Scientist: The target is a DUF4760 domain-containing protein from Burkholderiaceae, possibly just one domain: MTVEAANASWLTLVASSAVVSALVNVGWNVCSKLLDRKREDEKDRKRVGHVYLDIALQLESFAKRSDAYLYDISNALWHRAAHHDEFYIKKLKSVSLSFEPEPNWTELPIPFVARLKALPGQSASTERWIRDQWDTWADIEDVYHLEEQCVAYYGIKVLDVADDIRREINAGIGDSGTLREHFTSEIETRRKRFAEDRTAITLIPELEAMFKSEYPETSKSSMAADEDVM

The starting minibinder has 84 residues: MKFKTKEDKELAKMVKEKLIEKGLYDEELFEDLAAILKGKRYLKKKGLLNEAYFDYKINQLKEWYPNHRELIEEIKKAVEEKFL

Modelled complex:
């Protein structure tokens, strides 16, 4: 009877409609709030994901315009060199990174926003440096060869950010592979020329710093580099 | 190309006067030749001059202005002697 009496007493307490109703209502309210938070978190993640995707698409659109600009520069320089025809130089229109529509920056991590918003300022600083070369020693051909370097360098940086975004939000791989190849080809052409004779090419500051790190100037110990032939 | 300093302006003036003296003044030729020589002087002062590169620029200019080949070379030498 002890087990049956304890069970009956316990069942009487559990069957109390006031106690059972209170426990069911608390349990339902907690579950309902947890489901609401999950639903709100998923809505927030989706909303933020669309902000990221919009930025990635705008960056890729800028990279596409930058790629077209590189081809326009190459064509204009060829017409000038081959025919002394400056018509195409005069028609060149530069590109700049801007966001239209403006993203909701408050939805995004501060370090990411800082990295991304620094790019226009960095590019503008290099463009000012190019203008200073124009003011001192560079002719129009020199200026546009420096412009090619600037456009290719920041085109790669912009695509790196877009690719990082797509990776972060699992948006797949963008259709920017050919753009990246063209920008990389422009940089690699200059790298080879610098490696062969660093005095034969002028580089934007970003590339000069990079290539000097990769191909340091020889020192007194470089006179012993002939032993590598052995 | 800007000619800001007194020496740059004197260099440009010499190029312009020699072209006018021969009756062969052309605004684009003046601008191109003066810019090349200004740039050459600037880089020489900085110890960054690549002679072959500026020889290429001068030869390109002579190809564009074949009737000015000797004049371009004459002006180049005169400017280099005075300002470089």
């Amino acid at each position: 009877m002890t087990v049956e009496a304890a069970n009956a007493s316990w069942l009487t307490l559990v069957a109390s409609s006031a106690v059972v109703s209170a426990l069911v209502n608390v349990g339902w309210n907690v579950c309902s709030k947890l489901l609401d938070r999950k639903r709100e978190d998923e809505k927030d993640r989706k909303r933020v994901g669309h902000v990221y995707l919009d930025i990635a698409l705008q960056l890729e659109s800028f990279a596409k315009r930058s790629d077209a600009y590189l081809y326009d520069i190459s064509n204009a320089l060829w017409h000038r060199a081959a025919h002394h025809d400056e018509f195409y130089i005069k028609k060149l229109k530069s590109v700049s990174l801007s966001f239209e529509p403006e993203p909701n920056w408050t939805e995004l991590p501060i370090p990411f926003v800082a990295r991304l918003k620094a790019l226009p300022g960095q590019s503008a600083s290099t463009e000012r440096w190019i203008r200073d070369q124009w003011d001192t020693w560079a002719d129009i051909e020199d200026v546009y060869h420096l412009e090619e370097q600037c456009v290719a360098y920041y085109g790669i940086k912009v695509l790196d950010v877009a690719d990082d975004i797509r990776r972060e939000i699992n948006a797949g791989i963008g259709d920017s592979g050919t753009l990246r190849e063209h920008f990389t080809s422009e940089i690699e052409t200059r790298r080879k020329r610098f490696a062969e004779d660093r005095t034969a090419i002028t580089l934007i500051p970003e590339l000069e710093a990079m290539f000097k790190s990769e191909y340091p100037e020889t020192s007194k110990s470089s006179m012993a580099a002939d032993e590598d032939v052995m | 190309m800007k000619f800001k300093t007194k020496e740059d302006k004197e260099l440009a003036k010499m190029v312009k006067e020699k072209l006018i003296e021969k009756g062969l003044y052309d605004e684009e030729l003046f601008e191109d030749l003066a810019a090349i020589l200004k740039g050459k002087r600037y880089l020489k002062k900085k110890g960054l001059l690549n002679e072959a590169y500026f020889d290429y620029k001068i030869n390109q200019l002579k190809e564009w202005y074949p009737n000015h080949r000797e004049l371009i070379e004459e002006i180049k030498k005169a400017v280099e002697e005075k300002f470089l």

What does the site look like?

Colleague: The target offers a patch around Arg80, Ala81, His84 and Glu86, and a stretch from Trp134 to Asp142 that mixes tryptophans with acidic residues. The binder meets them mainly with its second and third helices. All structures and outcomes here come from computer prediction, not experiment.

Scientist: What is your verdict on L43F, in helix 2?

Colleague: Favourable; predicted binding goes up. Leucine and phenylalanine both rest against the target's Trp137, but an aromatic ring probably fits that flat indole better. The binder's Asn50 also trades a hydrogen bond to the backbone of target Thr199 for one to its side chain. This mutant becomes the baseline.

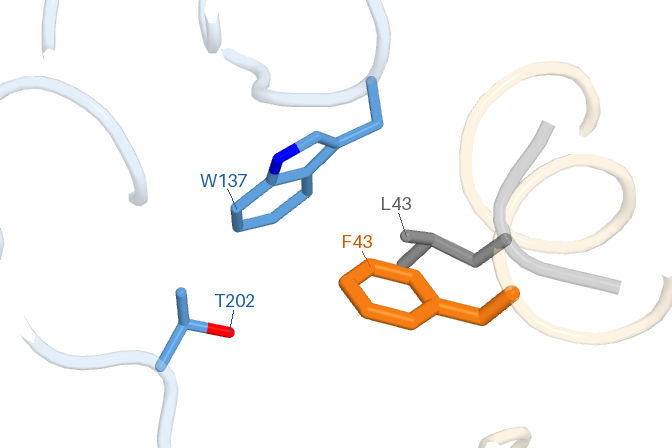
L43F near target Trp137 and Thr202, with the old side chain gray, the new one orange and target residues blue. Here and below, any dashes link polar atoms that lie close in one sampled model; the text follows the consensus of the predictions, so the two can differ.

Scientist: Would you expect E28T with Y42V to bind less well than the baseline?

Colleague: Yes, much weaker binding is expected. In helix 2, Glu28 only grazes the target's His84, while Tyr42 lies against its Trp137. The mutant cannot be placed reliably. Losing the ring could matter, as could putting two beta-branched residues in a helix, but the swaps cannot be separated.

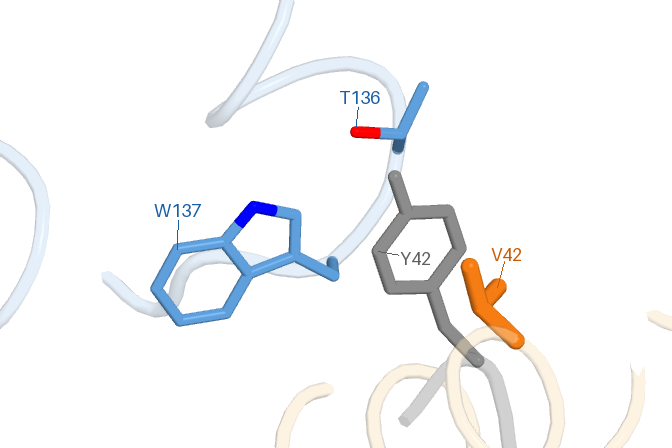
Y42V with target Thr136 and Trp137.

Scientist: Does W64L reduce affinity?

Colleague: Yes, predicted affinity falls sharply. Trp64, in helix 3, covers the target's Arg80, Ala81 and His84 and hydrogen-bonds to the Ala81 backbone. With leucine, no dependable binding arrangement emerges, plausibly because it is smaller and has no side-chain donor.

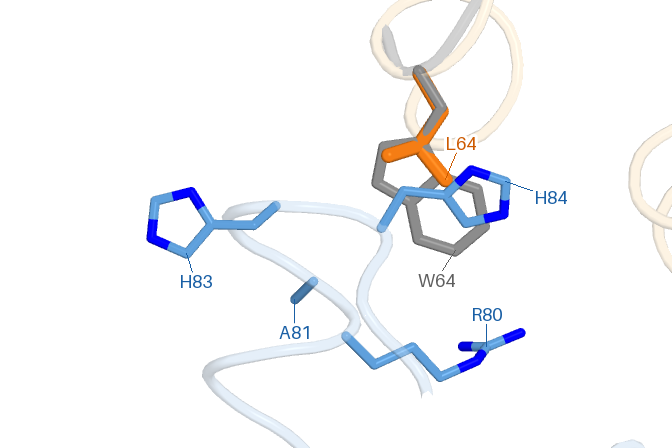
W64L laid onto the earlier design's pose, with target Arg80, Ala81, His83 and His84.

Scientist: Consider Y53H with Q60Y, both in helix 3. Do they raise, lower or preserve binding?

Colleague: They lower predicted binding greatly. Tyr53 hydrogen-bonds to the target's Asp142, which the shorter histidine hardly reaches. Gln60 skims the target's Arg80, Ala81 and Glu141, whereas tyrosine settles against Ala81. The lost bond may be responsible, or the added bulk.

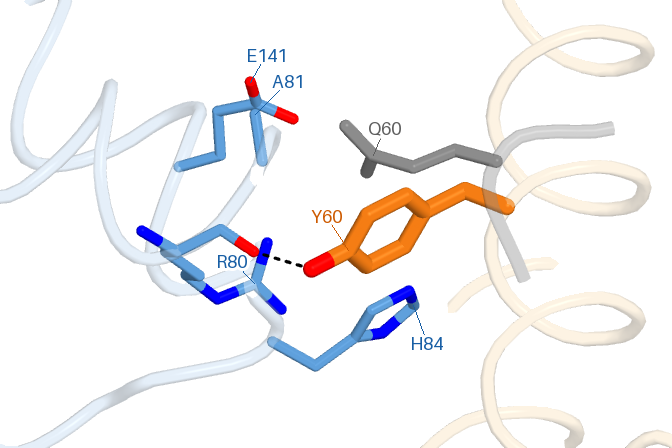
Q60Y with target Arg80, Ala81, His84 and Glu141.

Scientist: Do K38L and F43M together make the association less stable?

Colleague: Yes, the modelled association is far less stable. Lys38, in helix 2, hydrogen-bonds to the backbone of target Asp135 and leans on Thr136. Leucine cannot make that bond, and methionine removes the ring facing the target's Trp137. The mutant's position is uncertain, and either swap could be the cause.

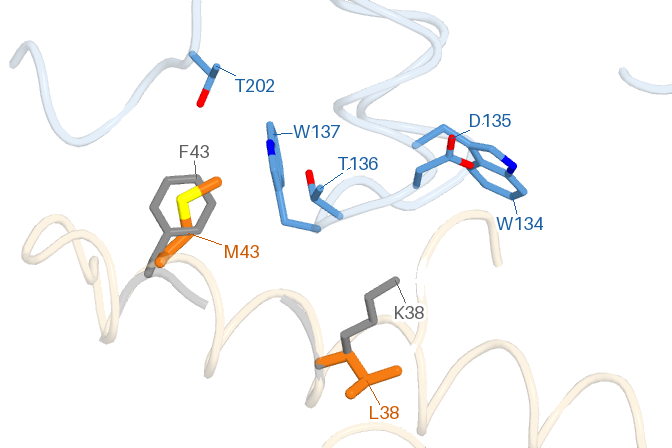
F43M and K38L laid onto the earlier design's pose, with target Trp134 through Trp137 and Thr202.

Scientist: What is your verdict on K38H?

Colleague: Neutral; predicted binding is about flat. Histidine bonds to the backbone of target Thr136 instead of Asp135, suggesting that another donor can serve here. The binder's Lys4 loses its salt bridge to Asp135, while its Lys2 gains contacts with the target's Asp135, Trp137 and Ala138. The baseline keeps Lys38.

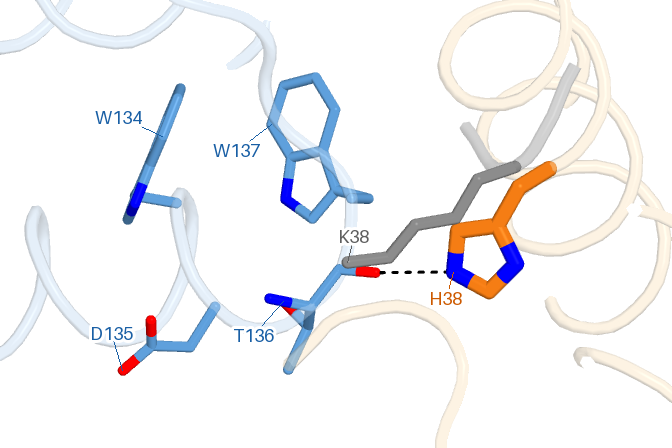
K38H with target Trp134, Asp135, Thr136 and Trp137.

Scientist: Would you expect E28F to bind less well?

Colleague: Yes, far weaker binding is expected. Where glutamate only brushes the target's His84, phenylalanine presses against His84 and Glu86. However, the binder's Trp64 loses its contact with target Arg80 and its bond to Ala81, and binder Glu31 ends up near the like-charged Glu86. The new ring may be disturbing more valuable interactions.

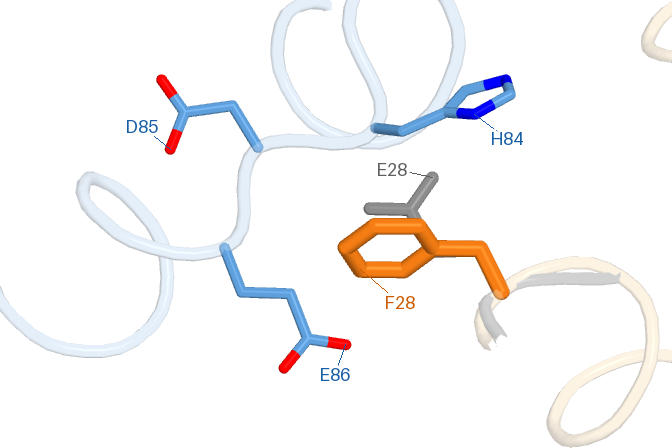
E28F with target His84, Asp85 and Glu86, the old binder laid onto the new pose.

Scientist: Does F43I reduce affinity?

Colleague: Yes, computed affinity drops steeply. Isoleucine still meets the target's Trp137, so the contacts alone don't explain it. Since leucine also holds an interface here, shape may matter: isoleucine lacks the flat ring and branches close to the helix backbone.

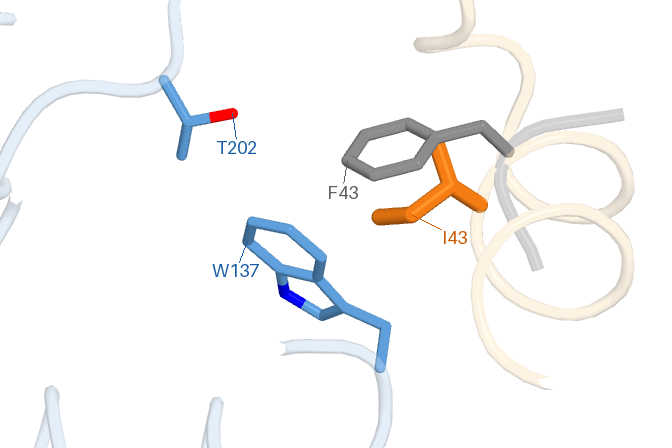
F43I with target Trp137 and Thr202.

Scientist: Consider M1E. Does it raise, lower or preserve binding?

Colleague: It roughly preserves predicted binding. At the binder's N-terminus, methionine just brushes the target's Trp134, and glutamate its Asp135. Such slight contact probably leaves little to gain or lose. Met1 stays.

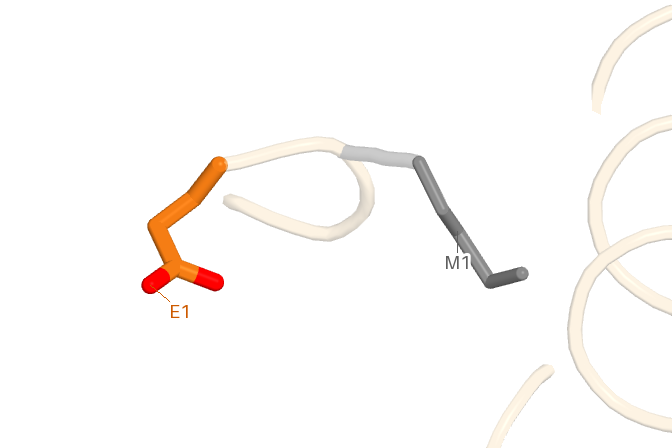
M1E, with the old binder laid onto the new pose and no target residue close enough to draw.

Scientist: Do K2A and G39L together make the association less stable?

Colleague: Yes, much less stable in the prediction. Lys2, in the opening loop, has only glancing contact with the target's Asp135, as Gly39 in helix 2 does with its Trp137. No trustworthy pose emerges for the mutant. Leucine might crowd space that glycine leaves for the indole, though the lost positive charge could also count.

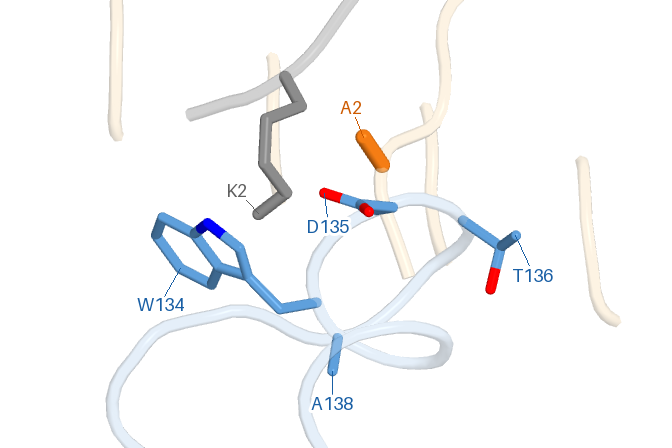
K2A laid onto the earlier design's pose, with target Trp134, Asp135, Thr136 and Ala138.

Scientist: What is your verdict on W64R?

Colleague: Strongly unfavourable; predicted binding goes down. Arginine still contacts the target's Ala81 and makes a backbone hydrogen bond with His84, but it puts a positive charge beside the target's Arg80, where tryptophan lays a neutral ring. Taken with W64L, this suggests the patch favours a broad aromatic surface.

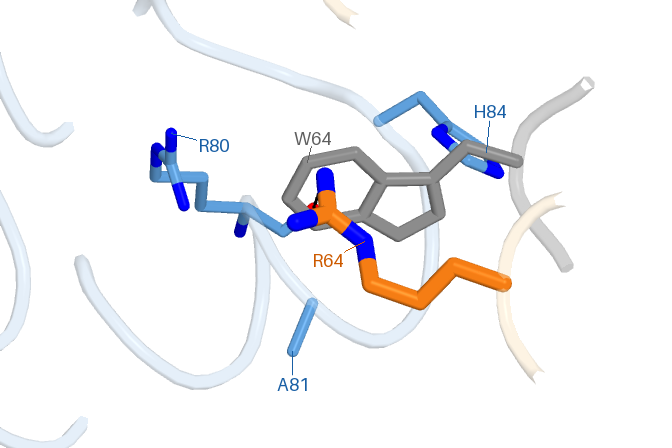
W64R with target Arg80, Ala81 and His84.

Scientist: Would you expect D32E with Y65R to bind less well?

Colleague: Yes, much weaker binding is expected. Asp32, in helix 2, forms a salt bridge with the target's Arg80 and a hydrogen bond with His84, while sitting near Glu86. Glutamate keeps the hydrogen bond and the acidic neighbour but loses the bridge here. In the loop after helix 3, Tyr65 rests on His84, whereas arginine finds no lasting partner. Either loss could explain the drop.

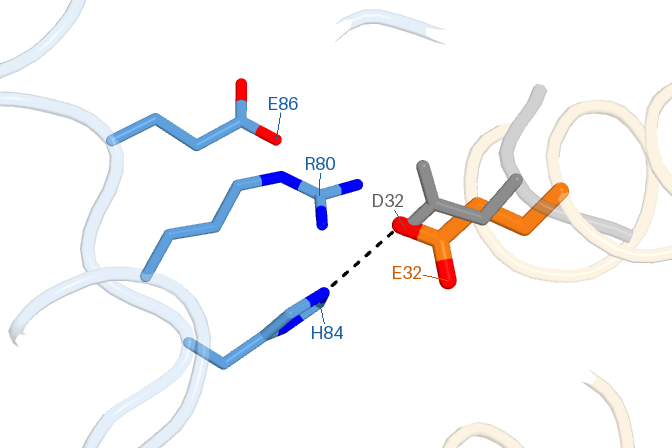
D32E with target Arg80, His84 and Glu86.

Scientist: Do Y42S and K57G together reduce affinity?

Colleague: Yes, predicted affinity falls heavily. Serine removes the tyrosine ring from the target's Trp137. Glycine removes a lysine that forms salt bridges with its Asp139, Glu141 and Asp142, and may also loosen helix 3. The mutant has no well-defined placement, and neither swap can be singled out.

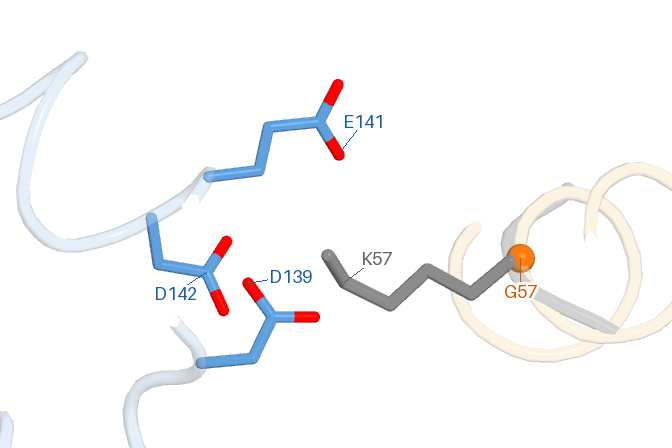
K57G laid onto the earlier design's pose, with target Asp139, Glu141 and Asp142.

Scientist: Consider E28R with D32E. Do they raise, lower or preserve binding?

Colleague: They raise predicted binding. Unlike the marginal Glu28, Arg28 forms a salt bridge with the target's Glu86, hydrogen-bonds to both the backbone and side chain of His84, and lies against both residues. Glu32 keeps the Arg80 bridge and His84 bond and adds packing against His84. Arginine may offset the repulsion between Glu32 and Glu86, but the credit belongs to the pair. Both swaps enter the baseline.

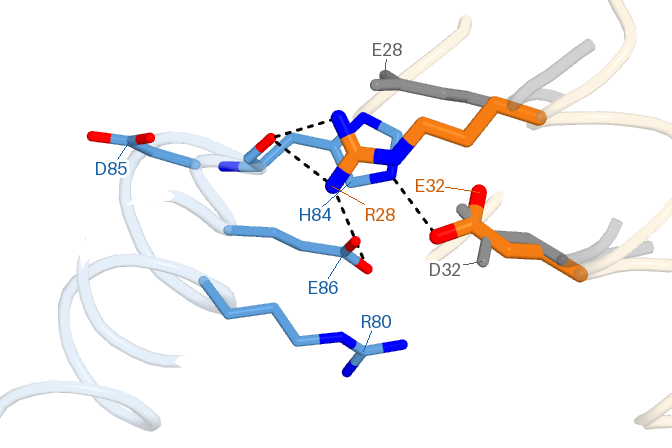
D32E and E28R with target Arg80, His84, Asp85 and Glu86.

Scientist: Does K57L make the association less stable?

Colleague: Yes, the modelled association is far less stable. Lysine's three salt bridges, to the target's Asp139, Glu141 and Asp142, are impossible for leucine, and the binder's position becomes uncertain. Leucine suits helices, so the missing charge is the likely cause, which also fits the mutant containing K57G.

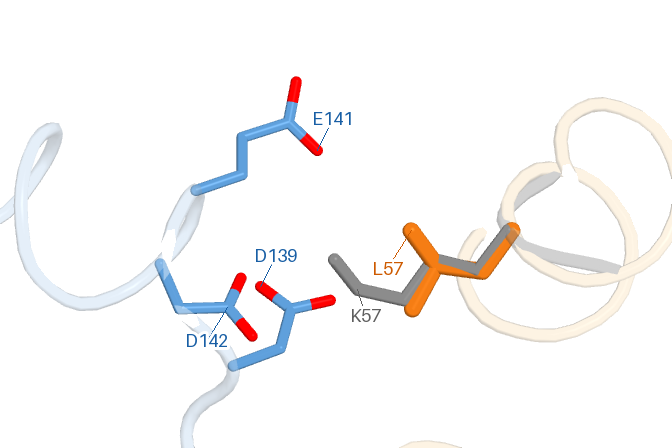
K57L laid onto the earlier design's pose, with target Asp139, Glu141 and Asp142.

Scientist: Which design is best overall?

Colleague: The one carrying L43F, E28R and D32E, with a confidently modelled interface and far better predicted binding than the start: MKFKTKEDKELAKMVKEKLIEKGLYDERLFEELAAILKGKRYFKKKGLLNEAYFDYKINQLKEWYPNHRELIEEIKKAVEEKFL

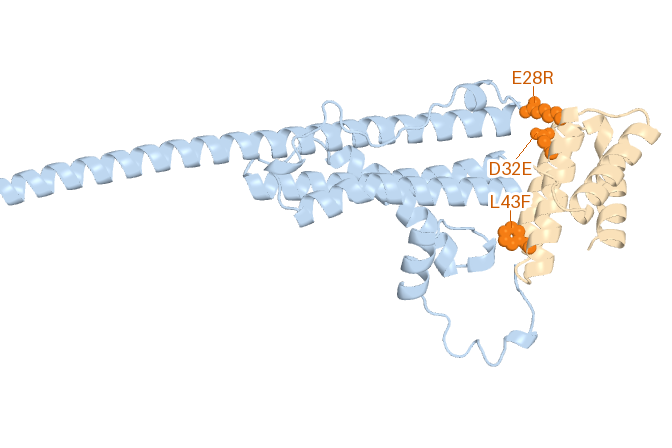
The final complex, with the target pale blue, the binder pale orange and the side chains from L43F, E28R and D32E as orange spheres.

Scientist: What does this target want from a binder?

Colleague: The predictions favour aromatic rings on its exposed surfaces: binder Trp64 over target Arg80, Ala81 and His84, and Phe43 against target Trp137. They also favour complementary charges: binder Lys57 in the acidic cluster, and Arg28 with Glu32 facing target Glu86 and Arg80. Position 38 seems to suit a donor, lysine or histidine, for the target's backbone.

The binder's Tyr42, Tyr53, Tyr65 and Gly39 look worth keeping, though each changes only alongside another swap. The predictions argue against leucine or arginine at binder position 64, isoleucine at 43, phenylalanine at 28 and removing the positive charge at 57.